The binder covers a patch of the target where the faces of several helices meet the loops between them. Near the middle is a greasy area containing a tryptophan, and beside it runs a glycine-rich loop with exposed backbone. Acidic, histidine and glutamine side chains surround these features, so the patch offers both apolar surface and many polar partners. The target is a glutamine amidotransferase from Pseudomonadales, a member of a family that takes nitrogen from glutamine for use in other reactions. The binder is a 72-residue minibinder. All structures and binding effects described here were computed, and none was measured in the laboratory.

Target sequence: MRIGITQRVEVVASYGERRDCLDQQWFLFMEALGYTPIPIPNRLDDVQGWVRAAGIEGLILSGGNDLTHLPGAVNTAPERDQLEVELLSWAHESEVPVIGVCRGLQIMNVWLGGDLVPVEGHVAVRHPLVSSSEAKFCFQQCTEVNSYHGWGIASNGLAGALTPQCYSPEGHVEAFLHNRLAWAGIMWHPERESTFSDADSRLFNHILRGEACEH

Starting binder sequence: MEELKKLASEFFSESQVAMLLLIVETVQEDGLEVFFKNFQKRNRRRSRDNRRVRHIRHRLLRVVRRRRRRRQ

Co-folded model of the target and the binder:
């Protein structure tokens, strides 16, 4: 199964070259699950034509870069933001499975009409998760996660098309499912675990391949 | 672009304005429709609030459609 993964943009400080970059752990994680990871270029003239020609069957919106136009955004990449908006429109119309990770969760929520709030104390930490009453079993097994984000989703800021799965101890949404589509958002980074989590693996297989989340 | 930001800021939060600007810059009419459909469904309010949201939506749709025609 060919899975497209969006990339961050890094600018070489000395001469301004713009490079597409992705944590190598993404390729290890996806191959361990039996997927074919395909990095998506940030500069494309025809996004939909490219994803069709590449045979993309699922989408991961990765972390990194600040969303353009957010207050205090510094590490921005407008070409990436434009790509991800086009990818979301394509995936919505084509009903392609999507997992948004960290930034990817944030952009999915706001693209669907939701809201973001600034958060403190969630960079370079681990914290527990609290399951929602509507959480599926694979989300219930996600009990403690890494955290590297400065923006979150208050429960009243979650888009109406989304159902919360997990909360932070402060009550912010840390994971959601789309009510109709095979779309999920998670605020933590499964690729950054020293040993990949079985709970994260089951979550990915549930969304990307439709595997049962229940026992 | 400043006119669009001012229009959207009359009602929407900073993160919602950021997304609306991005959708307009990307010329994604379908994304705009998805945003407003889900926003209005979740945020049913008094008639005057609904009228303001409808007005903002209409103004943004006109901008997106003009930009789309110029690109084609």
């Amino acid at each position: 199964m060919r899975i497209g993964i969006t990339q961050r943009v890094e600018v070489v400080a000395s001469y301004g070259e713009r490079r597409d970059c992705l944590d190598q752990q993404w390729f290890l994680f996806m191959e361990a699950l039996g997927y074919t990871p395909i990095p998506i270029p940030n500069r494309l003239d025809d996004v939909q034509g490219w994803v069709r020609a590449a045979g993309i069957e699922g989408l991961i919106l990765s972390g990194g870069n600040d969303l353009t136009h957010l207050p205090g955004a510094v590490n921005t990449a407008p070409e990436r933001d434009q790509l991800e908006v086009e990818l979301l429109s394509w995936a919505h119309e084509s009903e392609v499975p999507v997992i948004g990770v960290c930034r990817g969760l944030q952009i999915m929520n706001v693209w669907l009409g939701g809201d973001l709030v600034p958060v403190e104390g969630h960079v370079a930490v681990r914290h527990p998760l609290v399951s929602s009453s509507e959480a599926k079993f694979c989300f219930q097994q996600c009990t403690e996660v890494n955290s590297y984000h400065g923006w979150g989703i208050a429960s009243n800021g979650l888009a109406g098309a989304l159902t919360p799965q997990c909360y932070s101890p402060e009550g912010h949404v840390e994971a959601f499912l789309h009510n109709r589509l095979a779309w999920a958002g998670i605020m933590w980074h499964p690729e950054r675990e020293s040993t990949f989590s079985d709970a994260d693996s089951r979550l990915f297989n549930h969304i990307l391949r439709g595997e049962a989340c229940e026992h | 672009m400043e006119e669009l930001k001012k229009l959207a800021s009359e009602f929407f939060s900073e993160s919602q304005v950021a997304m609306l600007l991005l959708i307009v810059e990307t010329v994604q009419e379908d994304g705009l429709e998805v945003f407003f459909k889900n926003f209005q469904k979740r945020n049913r309010r008094r008639s005057r609030d609904n009228r303001r949201v409808r007005h903002i939506r209409h103004r943004l749709l006109r901008v997106v459609r003009r930009r789309r025609r110029r690109r084609q």

In the starting model, helix 2 of the binder supplied most of the contacts. Its Met19 and Ile23 sat against the target's Trp111, with Met19 also reaching Ile107 and Val110. Leu22 and Thr26 covered the helix around the target's Gln82 and Val85, while binder residues Ser13, Ser15 and Gln16 hydrogen-bonded along the loop from Gly113 to Leu116. Helix 3 added Val34, Phe35, Asn38 and Arg42. Below, each mutant is compared with the parent, meaning the best design up to that point.

The first mutant carried Q28Y, in the loop after helix 2. The parent's Gln28 packed against the target's Val85 and Glu86 and hydrogen-bonded to Ser89. Placed in the parent, Q28Y shifted predicted binding strongly and unfavorably, so the parent stayed. Tyr28 kept the hydrogen bond to Ser89 and still touched Val85, but contact with Glu86 was gone, and the binder's Thr26 also lost Val85 and Glu86. The bulkier aromatic ring probably suited this polar edge less well than the slimmer amide.

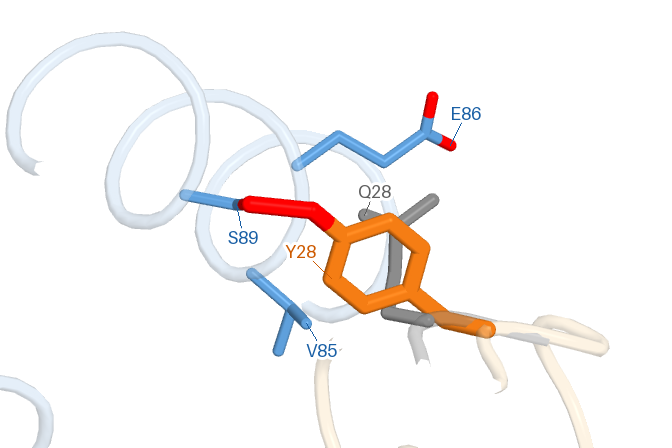
Q28Y in close-up, with the old glutamine in gray, the new tyrosine in orange and the target's Val85, Glu86 and Ser89 in blue. Each close-up shows one of several predicted models, with close polar atoms joined by dashes; the discussion ignores those that don't recur across predictions.

The next substitution was F35V, on helix 3, where the parent's Phe35 lay against the target's Gly113. Checked in silico, F35V looked like a large binder downgrade, and the parent was kept. Val35 made only slight contact with Trp111. The binder's Phe39 moved onto Gly113, while Leu22 lost Val85 and Thr26 lost Glu86. Valine is likely too small to replace the apolar surface of phenylalanine.

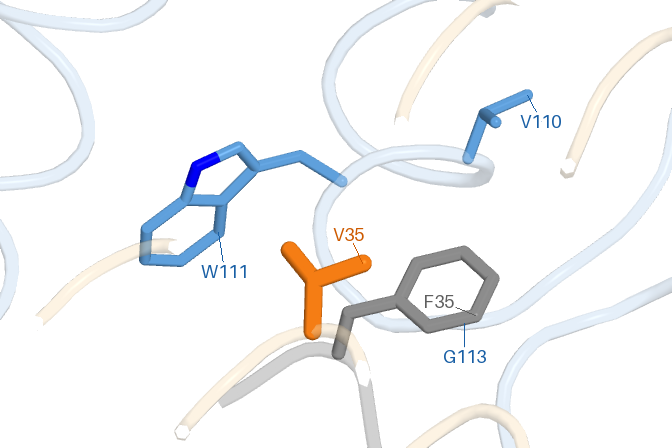
F35V in close-up, with the target's Val110, Trp111 and Gly113.

M19W changed the center of helix 2, where Met19 packed against the target's Ile107, Val110 and Trp111. The substitution was a large predicted loss for binding, and the parent remained in place. The modelling gave no trustworthy placement for Trp19, so its contacts cannot be read. One plausible reason is that the broad, rigid indole did not fit where flexible methionine had.

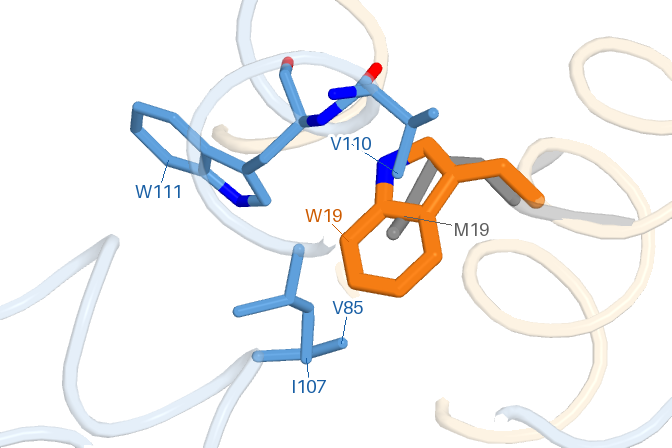
M19W in close-up, with the target's Val85, Ile107, Val110 and Trp111.

F35L returned to the position facing Gly113, again replacing the parent's Phe35. With F35L, the binder's engagement with the target was expected to be impaired, and the parent was retained. Leu35 packed against Trp111, Phe39 took up contact with Gly113, and the binder's Asn38 gained a hydrogen bond to the backbone of Leu112. Leu22 and Gln28 both lost Val85. Leucine is apolar but lacks the aromatic ring, which may be why it fell short.

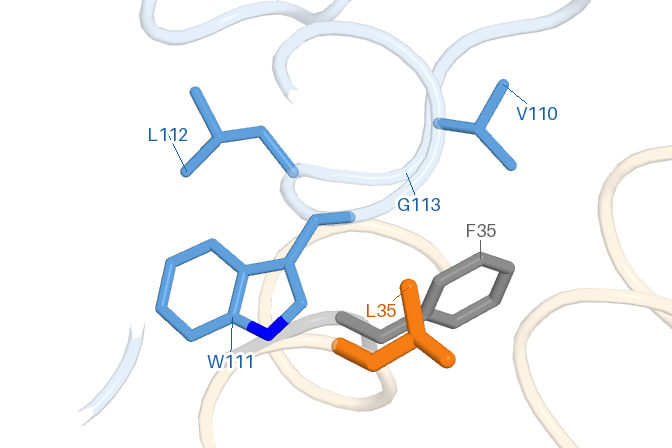
F35L in close-up, with the target's Val110, Trp111, Leu112 and Gly113.

F39Y lay one helical turn further along helix 3. The parent's Phe39 only grazed the target's Gly113. Under F39Y, predicted binding was unaffected, and the parent was not replaced. Tyr39 grazed Gly113 in the same way, so the added hydroxyl probably had little to act on.

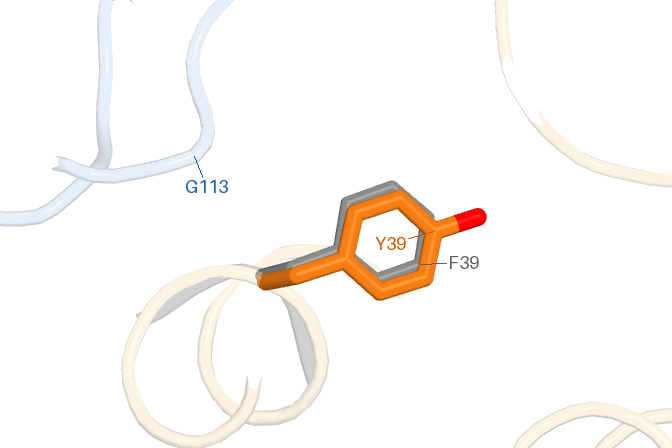
F39Y in close-up, with the target's Gly113.

Q16H altered helix 2 beside the glycine loop, where the side chain of Gln16 hydrogen-bonded to the backbone of the target's Gly113 and Gly114. Placed in the parent, Q16H shifted predicted binding unfavorably, and the parent carried on. His16 kept those hydrogen bonds and also packed against Gly114 and Asp115. Elsewhere, Leu22 exchanged Val85 for His69, Ser15 gained Val110, and Thr26 lost Glu86. The contacts at position 16 do not explain the decline.

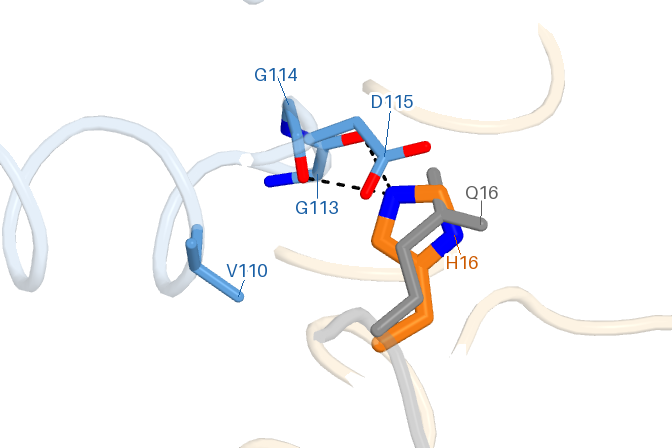
Q16H in close-up, with the target's Val110, Gly113, Gly114 and Asp115.

Q16R replaced the same glutamine and its hydrogen bonds to the glycine backbone. Checked in silico, Q16R looked like a wash, and the parent stayed. Arg16 kept the backbone hydrogen bonds, packed against Gly114 and Asp115, and formed a salt bridge with Asp115. The attraction between opposite charges may have been offset by the cost of stripping water from both.

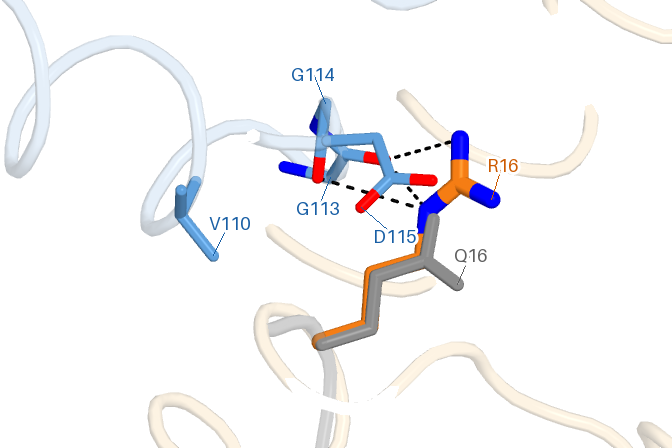
Q16R in close-up, with the target's Val110, Gly113, Gly114 and Asp115.

F35N put a small polar amide where the parent's Phe35 packed against Gly113. The substitution was a large predicted loss for binding, and the parent was unchanged. Asn35 hydrogen-bonded to the backbone of the target's Val110 and Trp111, but the contact with Gly113 disappeared. Those polar contacts probably did not make up for the lost apolar bulk.

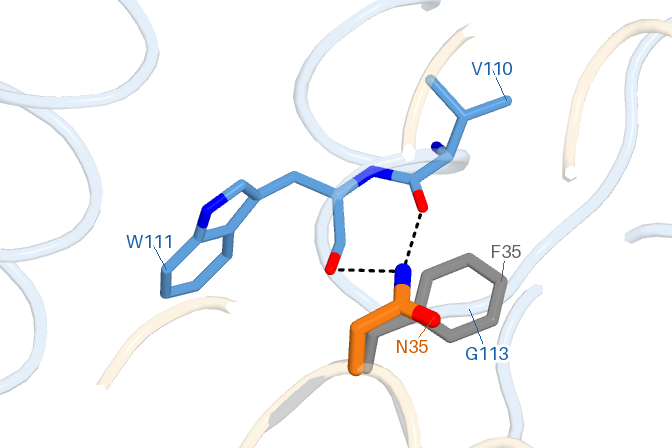
F35N in close-up, with the target's Val110, Trp111 and Gly113.

L22Q acted on helix 2, where Leu22 packed against the target's Asp81, Gln82 and Val85. With L22Q, the binder's engagement with the target was expected to be preserved, and the parent held its place. Gln22 gave up the packing for a hydrogen bond to Asp81. Around it, Met19 gained Val85 and Gln16 gained Asp115, while Ser15 lost Leu116 and Glu14 lost Pro71. This site borders both polar and apolar groups, so one kind of contact may have roughly paid for the other.

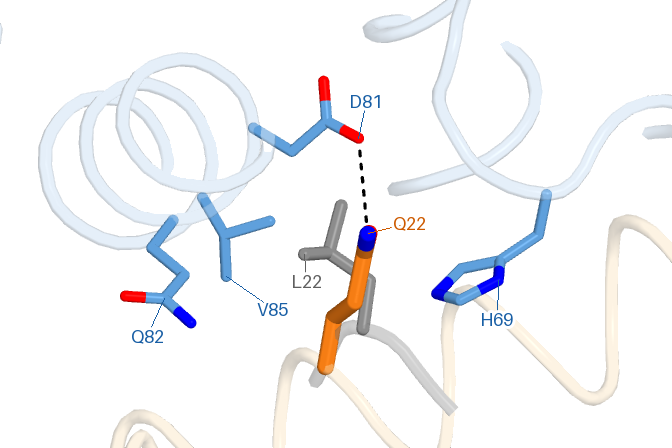
L22Q in close-up, with the target's His69, Asp81, Gln82 and Val85.

E14R reversed the charge near the start of helix 2, where Glu14 packed against the target's Pro71. Under E14R, predicted binding was unaffected, and the parent remained. Arg14 still packed against Pro71. Met19 gained Val85 and Gln16 gained Asp115, but Ser15 lost Leu116 and Leu21 lost His69. Proline carries no charge, so the sign of the charge facing it probably mattered little.

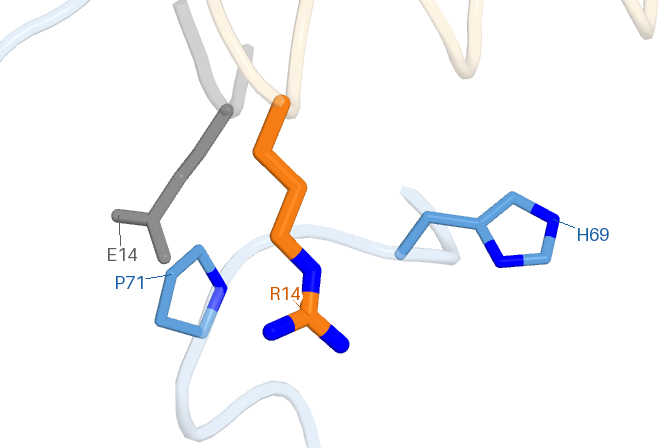
E14R in close-up, with the target's His69 and Pro71.

I23Y changed a helix 2 residue whose parent side chain, Ile23, packed against the target's Trp111. Placed in the parent, I23Y shifted predicted binding strongly and unfavorably, and the parent was kept. Tyr23 still packed against Trp111, and it added contact with Val85 and a hydrogen bond to the backbone of Trp111. Thr26, however, lost both Val85 and Glu86. The larger, more polar side chain may have been harder to accommodate, although its own contacts do not show this.

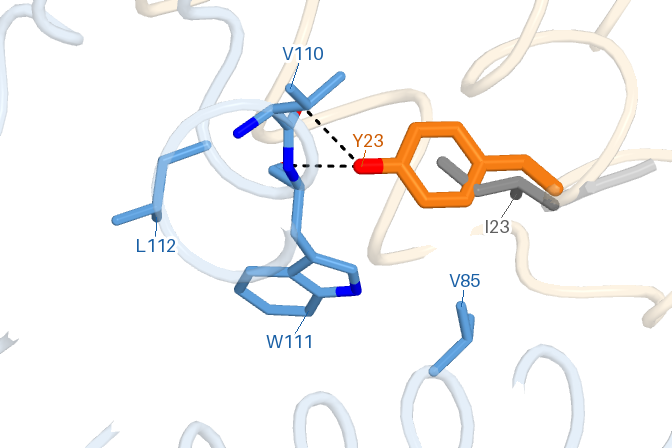
I23Y in close-up, with the target's Val85, Val110, Trp111 and Leu112.

R42A trimmed a long side chain on helix 3. Arg42 hydrogen-bonded to the backbone of the target's Asn156 and packed against Ala159 and Gly160. Checked in silico, R42A looked like a wash, and the parent stood. Ala42 made only a glancing contact with Gly160. The arginine's contacts were probably worth little overall, perhaps because holding a long, flexible side chain in place has its own cost.

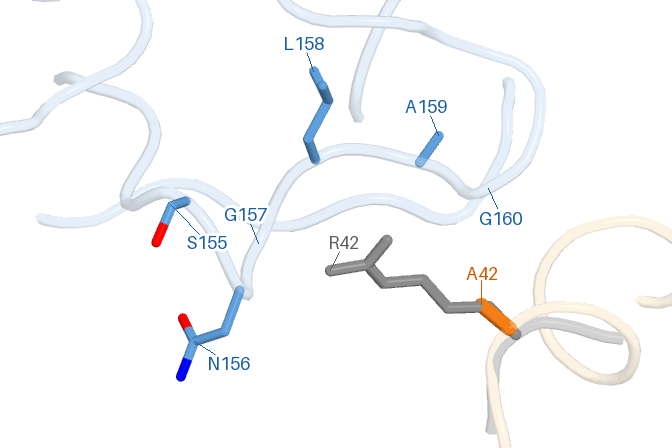
R42A in close-up, with the target's loop from Ser155 to Gly160.

F35H once more replaced the Phe35 that packed against Gly113, this time with a smaller, more polar aromatic ring. The substitution was a large predicted loss for binding, and the parent was unchanged. His35 kept the packing on Gly113 and added a hydrogen bond to the backbone of Val110. An aromatic ring alone was evidently not enough in the model, and the likely shortfall was phenylalanine's greasy surface.

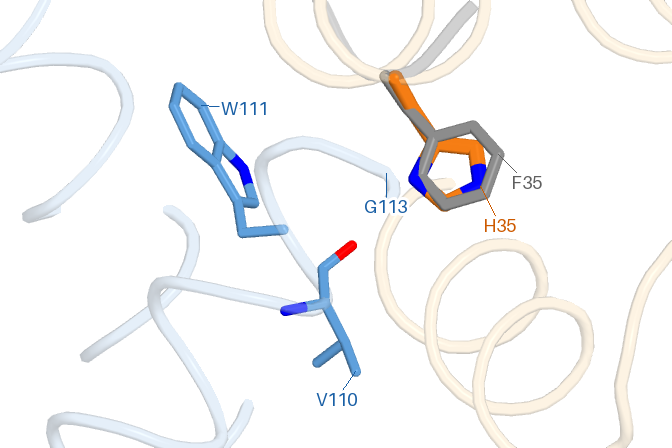
F35H in close-up, with the target's Val110, Trp111 and Gly113.

A18G removed a methyl group from helix 2, where Ala18 packed against the target's His69 and Leu70. With A18G, the binder's engagement with the target was expected to be enhanced, and this mutant became the new parent. Gly18 itself only skimmed His69. Met19 gained Val85 and Gln16 gained Asp115, while Ser15 lost Leu116 and Leu21 lost His69. Very similar shifts accompanied E14R, which was neutral, so the contacts do not explain the gain.

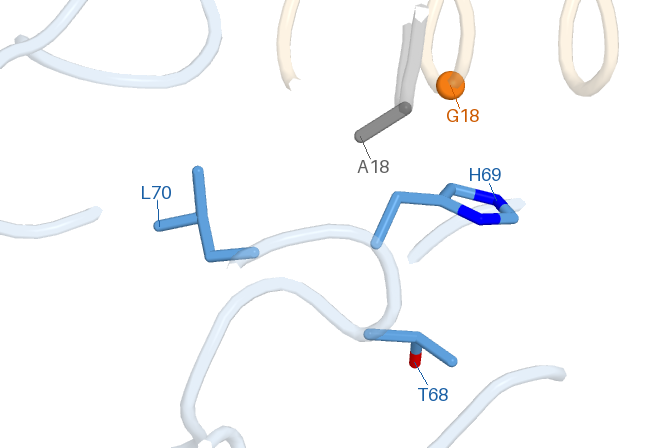
A18G in close-up, with the target's Thr68, His69 and Leu70.

D30H was made on the parent carrying A18G. At the start of helix 3, Asp30 sat close to the target's Glu93, which has the same negative charge. Under D30H, predicted binding was better, and the mutant became the parent. His30 hydrogen-bonded to the target's His92 and packed against both His92 and Glu93. Removing the repulsion between like charges, while adding these contacts, is the likely reason.

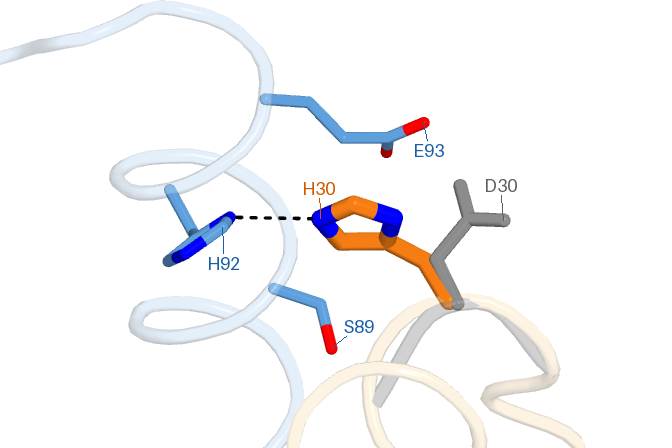
D30H in close-up, with the target's Ser89, His92 and Glu93.

The best design overall was therefore the start plus A18G+D30H, with predicted binding much stronger than the start's.

Final binder sequence: MEELKKLASEFFSESQVGMLLLIVETVQEHGLEVFFKNFQKRNRRRSRDNRRVRHIRHRLLRVVRRRRRRRQ

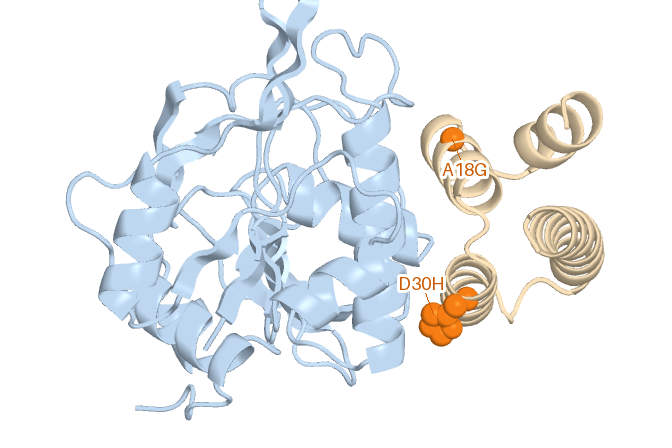
The whole final complex, with the target in pale blue, the binder in pale orange and the side chains that differ from the start shown as orange spheres.

Taken together, the predictions favor a binder that keeps apolar side chains of the right shape against the target's Trp111 region. Met19 and Ile23 filled that role, and the larger aromatics tried there, tryptophan at 19 and tyrosine at 23, were both predicted to be much worse. Position 35, beside Gly113, favored phenylalanine: valine, leucine, asparagine and histidine all fell short, even when they gained other contacts. At position 28, glutamine was preferred to tyrosine near Glu86 and Ser89.

Along the glycine loop, position 16 called for a side chain that can hydrogen-bond to the backbone. Glutamine and arginine served equally well, but histidine did not, so making those bonds was no guarantee. Near Glu93, the predictions favored avoiding a negative charge, and histidine at 30 was a good replacement. Glycine was favored over alanine at 18, for reasons that remain unclear. Positions 14, 22, 39 and 42 tolerated the single changes tried, which makes them candidates for adjusting other properties. The broader lesson is that a new hydrogen bond or salt bridge did not reliably improve predicted binding, particularly when it cost a well-fitted apolar side chain.